An arginine on a loop of the target, the ORF6C domain-containing protein from Staphylococcus, offered both its charged side chain and its backbone to a 66-residue minibinder. None of the binders described here was made or assayed, and all structures and binding effects are predictions.

Target sequence: IESVKADVIDLKDNQKLDAGEYGLVTKTIHQRVAYIRQIHGLPNSKEVNKPLYKNINNDVNTMAGIKTRTQLRQKHFNDVMEIITNWFPSQSTMYVIRQLEMDFEEGNE

Starting binder: QSKFELDVKFAVKKIEEVKEKARGSPVLAALGREDANLMIKELGYLADSPKDKAMVKMLKELAKEI

The two are predicted to dock like this:
């Protein structure tokens, strides 16, 4: 695995993220969403995950000045990783999620 | 072309890279498979329209080959 990451880093002429870096971005988003669910006691359900994934993807794209993940470039990588690892959902996103949670089950924390 | 479709095309490209790497580097194939599956999962959460959901279903079928 370490040798795979080294090979990806060595890809020289790719102005876009290399395969390893792109994969790390995706994995980090997944881990962050899971962390957010954990600290808020939210279930791993489609109803919770959809607004979370939409919000974090929009924030990443806005920060990088891109419209889609495929436009992400080497120059954005470190900043994108920092945004993801410090990301919290917006108040409006959390409001939507809490409304869905209340409708879906009785509101015990 | 839609932004979602561009992300799907990238995921297809990733799946094809996994198939290519399986011939030369099992370690790269294994890492790429994990990445591809996470991309597909994320796209599944982002898909709203029937067209987008159909594209995600196609990705899942394609990924079974890896």
């Amino acid at each position: 695995i370490e040798s795979v990451k080294a090979d990806v880093i060595d890809l020289k002429d790719n102005q876009k993220l290399d395969a390893g870096e792109y994969g790390l971005v995706t994995k980090t988003i997944h881990q962050r969403v899971a962390y957010i669910r954990q600290i808020h006691g939210l279930p791993n359900s489609k109803e919770v995950n959809k607004p979370l994934y939409k919000n974090i993807n929009n924030d990443v794209n806005t920060m990088a000045g891109i419209k889609t993940r495929t436009q992400l470039r080497q120059k954005h990588f470190n900043d994108v990783m920092e945004i993801i690892t410090n990301w919290f959902p917006s108040q409006s996103t959390m409001y939507v999620i809490r409304q869905l949670e209340m409708d879906f089950e009785e509101g015990n924390e | 072309q839609s932004k979602f479709e561009l992300d799907v095309k990238f995921a297809v490209k990733k799946i094809e890279e996994v198939k290519e790497k399986a011939r030369g580097s099992p370690v790269l194939a294994a890492l790429g498979r994990e990445d591809a599956n996470l991309m597909i999962k994320e796209l599944g959460y982002l898909a709203d329209s029937p067209k987008d959901k159909a594209m995600v279903k196609m990705l899942k079928e394609l990924a079974k080959e890896i």

That arginine, Arg69, formed a salt bridge with Glu42 in the binder's helix 2, which supplied most of the interface. Each variant was built on the best design so far, called the baseline, and compared with it.

The first variant, K9V, F10E and D35M, was a large downgrade to predicted binding. In the binder, Phe10 of helix 1 had rested against target Tyr22 and Thr70, Asp35 of helix 2 had met target Gly23, and Lys9 had no lasting contact. The variant could not be placed reliably on the target, so no new contacts explained the loss.

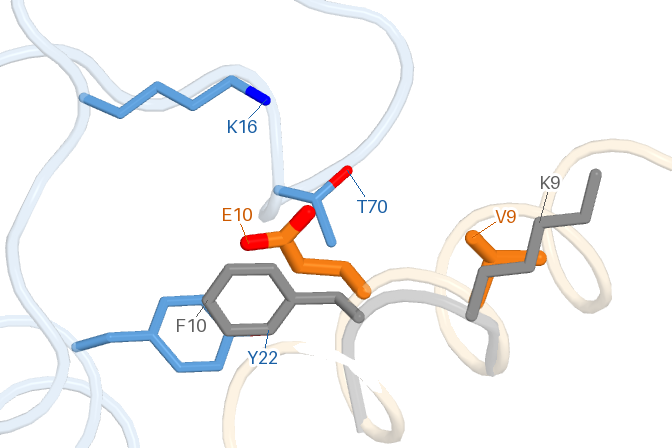
F10E and K9V are shown with target Lys16, Tyr22 and Thr70, with old side chains gray, new ones orange and target residues blue. Dashes in these pictures mark polar contacts in a single prediction; some don't hold up in repeat predictions, and the text doesn't count them.

For D7E, V27E and D35M, predicted binding moved downward. Binder Asp7, in helix 1, had hydrogen-bonded to target Thr68 and the Arg69 backbone. A longer glutamate might have misaligned those bonds, but the modelled complex was too uncertain to tell.

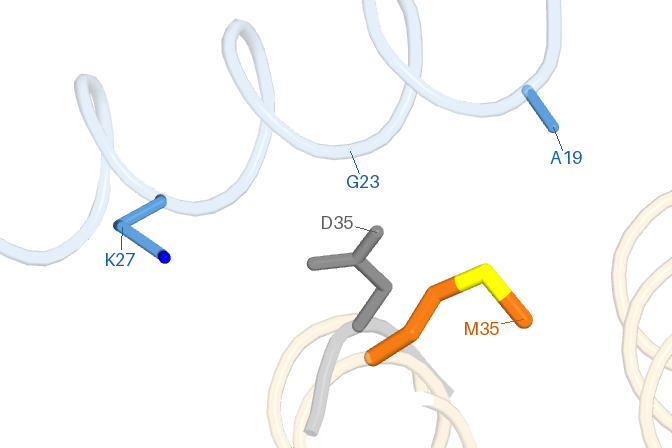
D35M, laid onto the baseline pose, is shown with target Ala19, Gly23 and Lys27.

With K3D, E34Y and E42S, computed binding strength seemed far below the baseline, and no dependable pose emerged. Binder Lys3 had lain against target Lys67 and Thr68, while the two glutamates had formed salt bridges with target Lys27 and Arg69. A short, neutral serine probably could not replace Glu42, which had also reached target Tyr53 and Asn57.

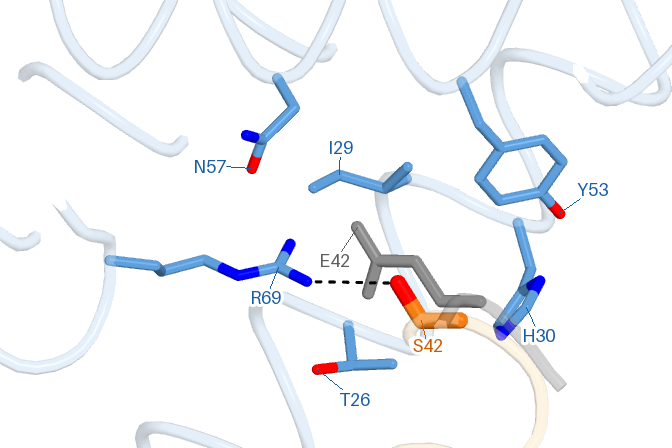
E42S is shown with target His30, Tyr53, Asn57 and Arg69.

The combination F10E, K21E, V27E and D35F was predicted to reduce affinity sharply. Of these binder positions, only 10 and 35 had touched the target steadily. With the variant's placement unresolved, the loss could not be assigned to either of them or to the other edits.

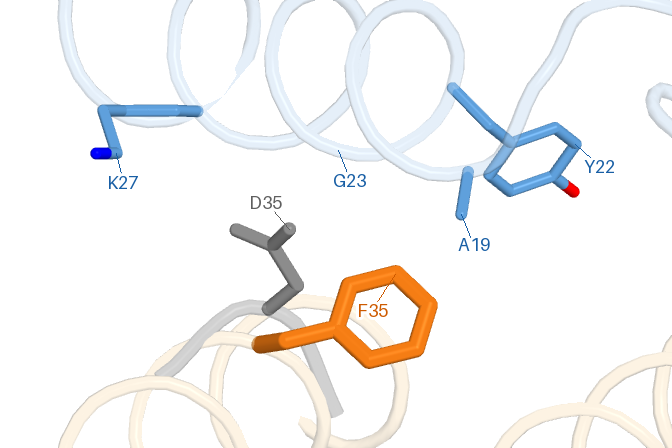
D35F, laid onto the baseline pose, is shown with target Ala19, Tyr22, Gly23 and Lys27.

Set against the baseline, E17Q with L46Q came out far worse in the prediction and had no clear binding pose. Binder Glu17 had only grazed target Ala19, whereas Leu46, at the end of helix 2, had nestled against target Tyr53, Lys54 and Asn57. A polar amide may have suited that packing role poorly.

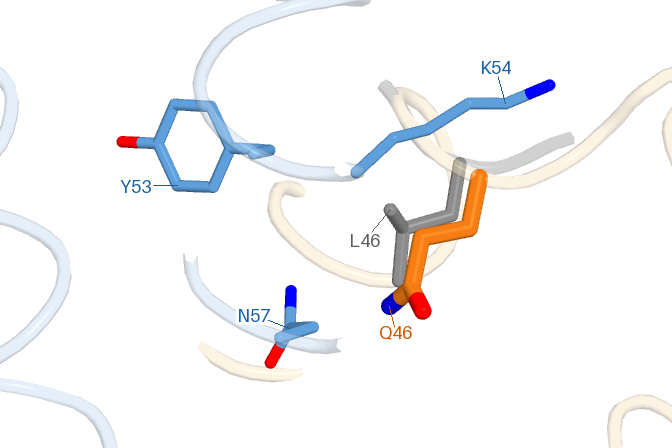
L46Q is shown with target Tyr53, Lys54 and Asn57.

With D7E, L46V and A47L in place, the target was expected to be engaged far worse, and the geometry was again uncertain. Binder Ala47, in a loop, had used its backbone to bond with target Lys50. At neighbouring position 46, valine offered less reach and less helix stability than leucine, a possible contributor to the loss.

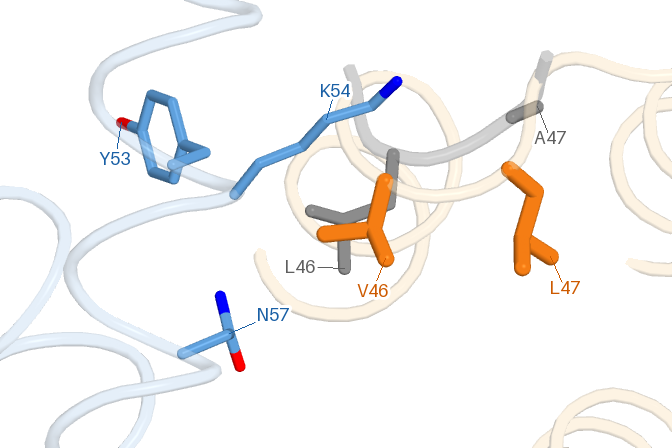
L46V and A47L are shown with target Tyr53, Lys54 and Asn57.

V27A, L28P and Y45L amounted to a large predicted downgrade, without a trustworthy pose. Binder Tyr45 had lain among target Lys46, Asn49, Lys50 and Tyr53, hydrogen-bonding to Asn49. Leucine lacked its ring and hydroxyl, but the proline could equally have disturbed helix 2.

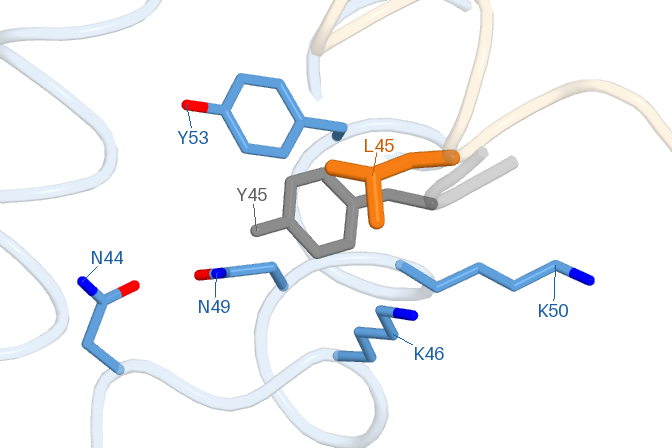
Y45L is shown with target Lys46, Asn49, Lys50 and Tyr53.

K41N, G44Q and Y45E sent computed binding steeply downward and left the complex ill defined. Binder Lys41 had leaned on target His30, and binder Gly44 had brushed target Lys50. Glutamate at 45 might have attracted the nearby target lysines, but perhaps charge was no substitute for a broad aromatic surface.

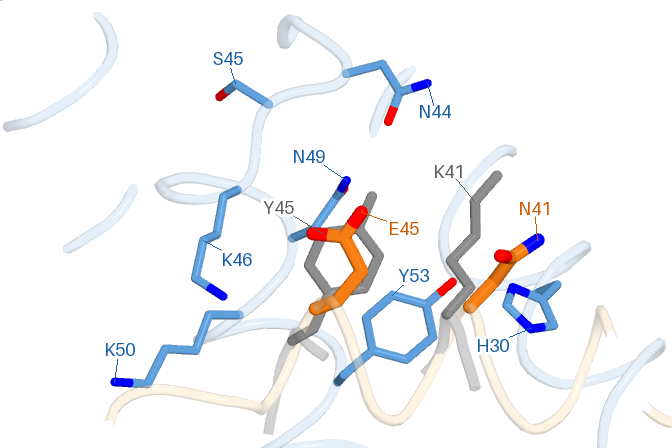
Y45E and K41N are shown with target His30, Lys46, Asn49, Lys50 and Tyr53.

For D7S, E17V and D48Q, predicted binding seemed weaker than for the baseline. Binder Asp48, in the loop after helix 2, had formed salt bridges with target Lys50 and Lys54, which neutral glutamine could not reproduce. That was only a possible cause, since Asp7 changed too and the pose was unreliable.

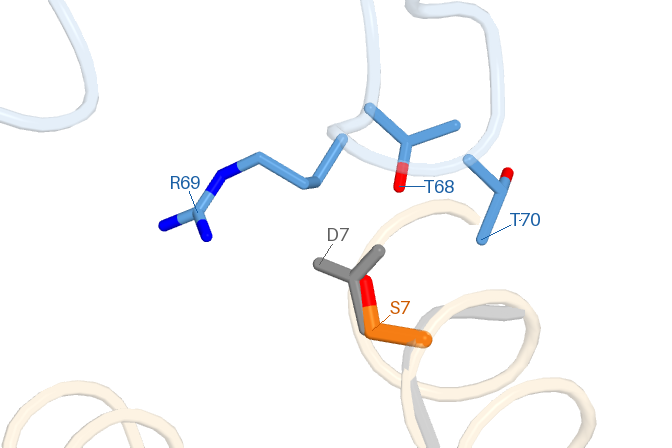
D7S, laid onto the baseline pose, is shown with target Thr68, Arg69 and Thr70.

F10E with K21E was predicted to enhance affinity, and this variant replaced the starting design as the baseline. Binder Glu10 lay against target Tyr22 and Thr70, as phenylalanine had. Binder Glu21 made no lasting contact, and Asp35 lost its contact with target Gly23, so the contacts did not explain the gain. Both edits had appeared in the fourth variant, whose loss therefore pointed to V27E, D35F or the two together.

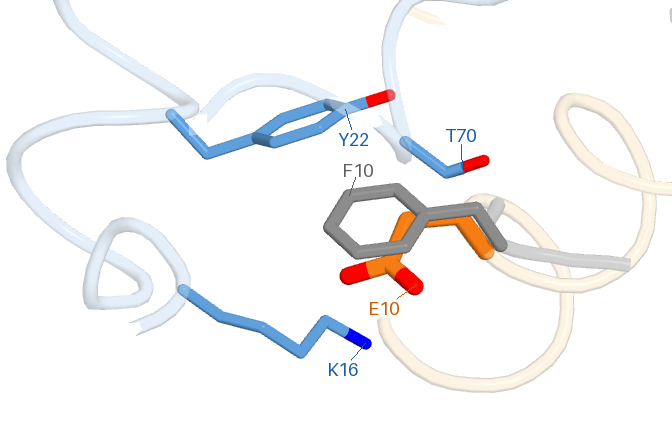
F10E is shown with target Lys16, Tyr22 and Thr70.

Compared with that baseline, K14Y, D35F, M39Q and L46F gave better predicted binding and were carried forward. Where binder Lys14 had skimmed target Ala19, tyrosine bonded to its backbone and packed against it and target Tyr22. Binder Phe35 covered target Gly23 and Lys27, plausibly because glycine leaves room for a ring on a helix surface. Binder Gln39 kept methionine's contact with target Tyr22 and added a hydrogen bond. Binder Phe46 retained target Tyr53 and Lys54 while exchanging Asn57 for Lys50. Added aromatic packing was a likely benefit, although no edit was isolated.

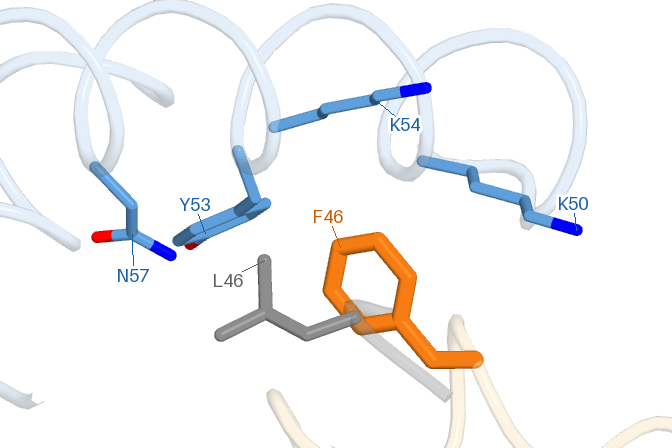
L46F is shown with target Lys50, Tyr53, Lys54 and Asn57.

With L31K, L38G and P50S in place, modelled binding improved, and all three were kept. Binder Lys31 reached target Ala19 and Gly20, where leucine had made no stable contact. Binder Gly38 gave up leucine's packing on target Lys27 and His30, and binder position 50 stayed out of contact. Elsewhere, binder Glu17 gained a salt bridge with target Lys16, binder Phe35 reached target Tyr22, and binder Tyr14 exchanged target Ala19 for Thr70. Removing bulk at 38 may have let the helices settle differently.

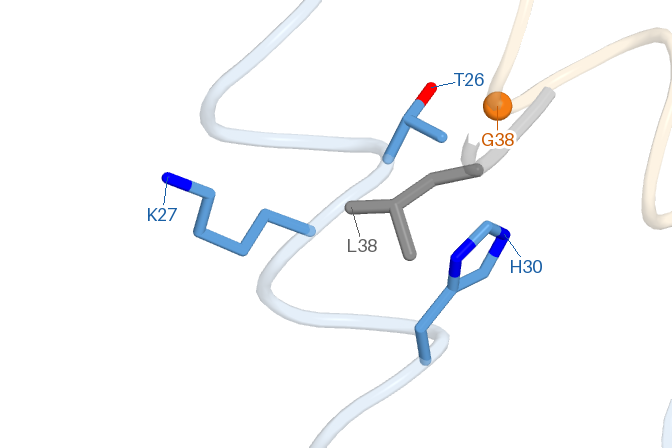
L38G is shown with target Thr26, Lys27 and His30.

D7E, K9V and I40L together were a downgrade to predicted binding. Binder Glu7 packed against target Thr68, which aspartate by then only grazed, and the other edited residues remained off the interface. Binder Leu6 gained target Lys67 while binder Lys31 lost target Gly20. These small exchanges gave no clear explanation.

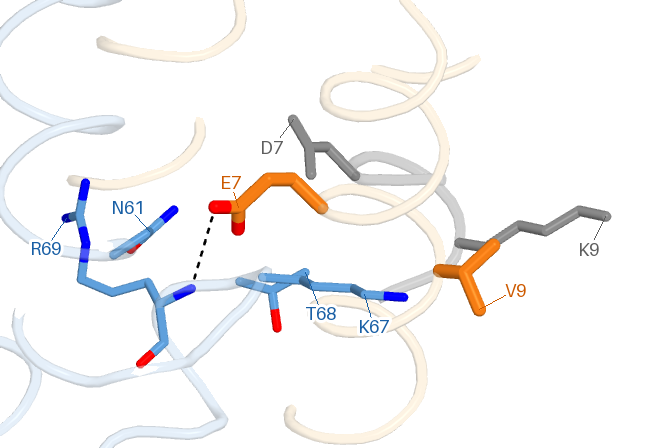
D7E and K9V are shown with target Asn61, Lys67, Thr68 and Arg69.

For A36V, D52E and E61K, predicted binding moved upward, making this the new baseline. None of these positions, in binder helices 2 and 3, had steady target contacts before or after. Binder Leu6 nevertheless gained packing on target Lys67, and binder Tyr14 on target Tyr22, suggesting an indirect effect through the binder's own fold.

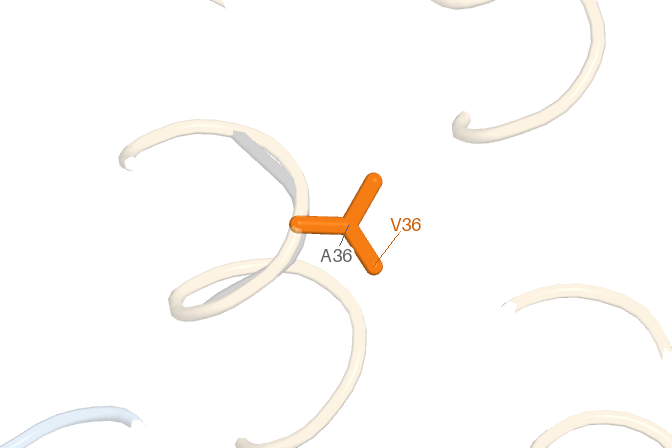
A36V is shown with no target residue close enough to be drawn.

With E10Q, Y14Q and F35M, computed binding strength seemed far lower. Binder Gln10 traded packing on target Thr68 for a hydrogen bond to Thr70, and binder Gln14 lost target Tyr22. Binder Phe35 had by now spanned target Tyr22, Gly23, Thr26, Arg69 and Thr70, but methionine met only Ala19, Tyr22 and Gly23. Binder Gln39 also lost its bond to target Arg69. The two rings had apparently helped to engage the target's helix and loop at once.

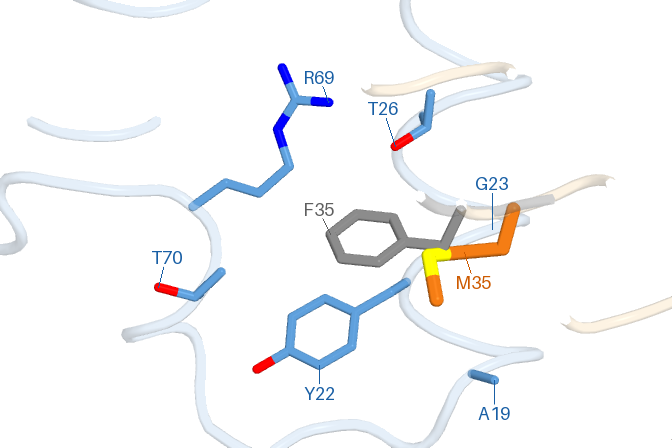
F35M is shown with target Tyr22, Gly23, Thr26, Arg69 and Thr70.

E10S, E17D and E42D were expected to reduce affinity greatly, and yielded no convincing pose. Each shortened a contacting side chain. Binder Glu10 had touched target Thr68, Glu17 had paired with target Lys16, and Glu42 had bonded to target His30, Asn57 and Arg69. Because the aspartates preserved charge, lost reach was a reasonable explanation, though the serine may also have mattered.

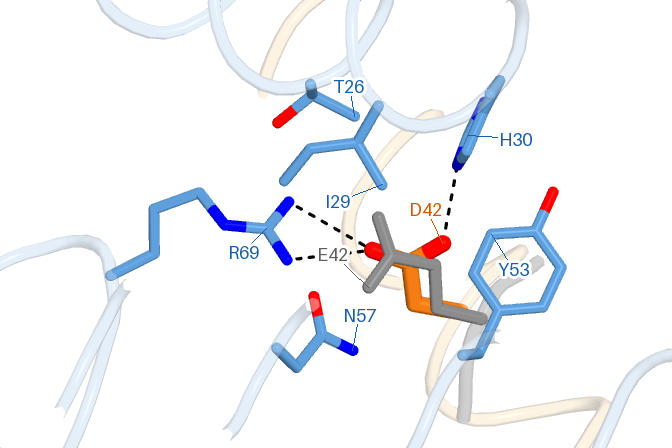
E42D is shown with target His30, Tyr53, Asn57 and Arg69.

Against the baseline, V12I, F35M and K53D fared far worse in the prediction. Binder positions 12 and 53 stayed out of contact, while Met35 retained only target Gly23. Binder Lys3 and Leu6 also lost their hold on the target loop around Lys67. This second loss with methionine strengthened the case for phenylalanine without proving it.

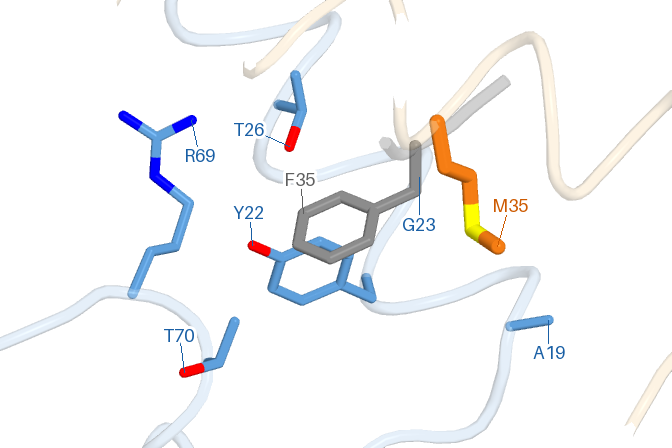
F35M is shown with target Ala19, Tyr22, Gly23, Thr26, Arg69 and Thr70.

With E17Y, L28R and F35Y in place, the target was predicted to be engaged far worse. Binder Tyr35 kept all of phenylalanine's partners, but Tyr17 forfeited the salt bridge with target Lys16. Binder Arg28 found no partner where leucine had brushed target Ala19, and binder Leu6 left target Lys67 and Thr68. The missing charge pair was a plausible cause, although the added hydroxyl at 35 could also have carried a cost.

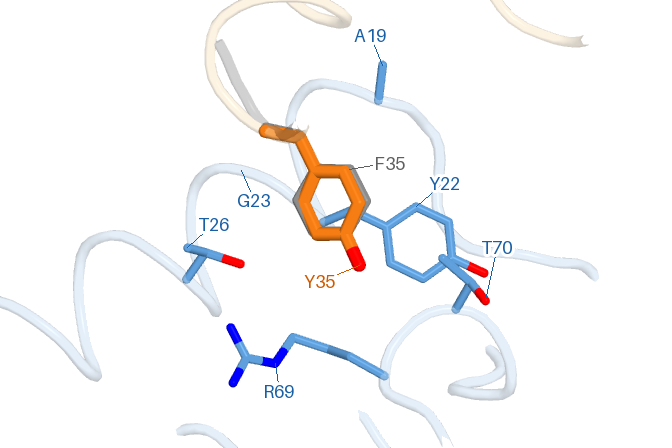
F35Y is shown with target Tyr22, Gly23, Thr26, Arg69 and Thr70.

The best design overall was the one completed by A36V, D52E and E61K, which also carried F10E, K21E, K14Y, D35F, M39Q, L46F, L31K, L38G and P50S. It was predicted to bind far better than the start, through a confidently modelled interface.

Final binder: QSKFELDVKEAVKYIEEVKEEARGSPVLAAKGREFVNGQIKELGYFADSSKEKAMVKMLKKLAKEI

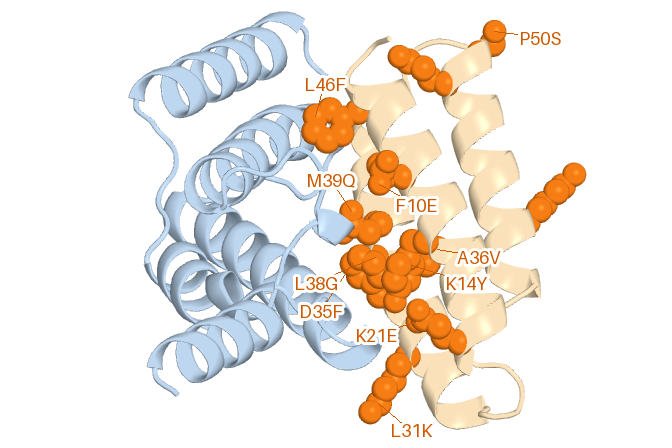
The whole final complex is shown with the target pale blue, the binder pale orange and side chains that differ from the start as orange spheres.

The predictions favored aromatic binder residues at two patches. Tyr14 and Phe35 spanned target Tyr22 and Thr70, with the phenylalanine also covering target Gly23, while binder Tyr45 and Phe46 gathered around target Tyr53. Between these patches, long polar side chains were favored: binder Gln39 bonded to target Thr26 and Arg69, and binder Glu42 to target His30, Asn57 and Arg69. Acidic binder residues met the outlying lysines, Glu17 pairing with target Lys16 and Asp48 with target Lys46 and Lys50. Binder Lys3, Leu6 and Glu10 lined the target's Lys67 and Thr68, binder Lys31 lay against target Ala19 and Gly20, and binder position 38 needed no side chain.

The predictions disfavored variants that shortened binder Glu42, removed the rings at 14, 35 or 45, placed valine or glutamine at 46, neutralized 17 or 48, or altered Asp7 or Val27. Because every edit came in a group, these preferences described combinations more securely than single residues.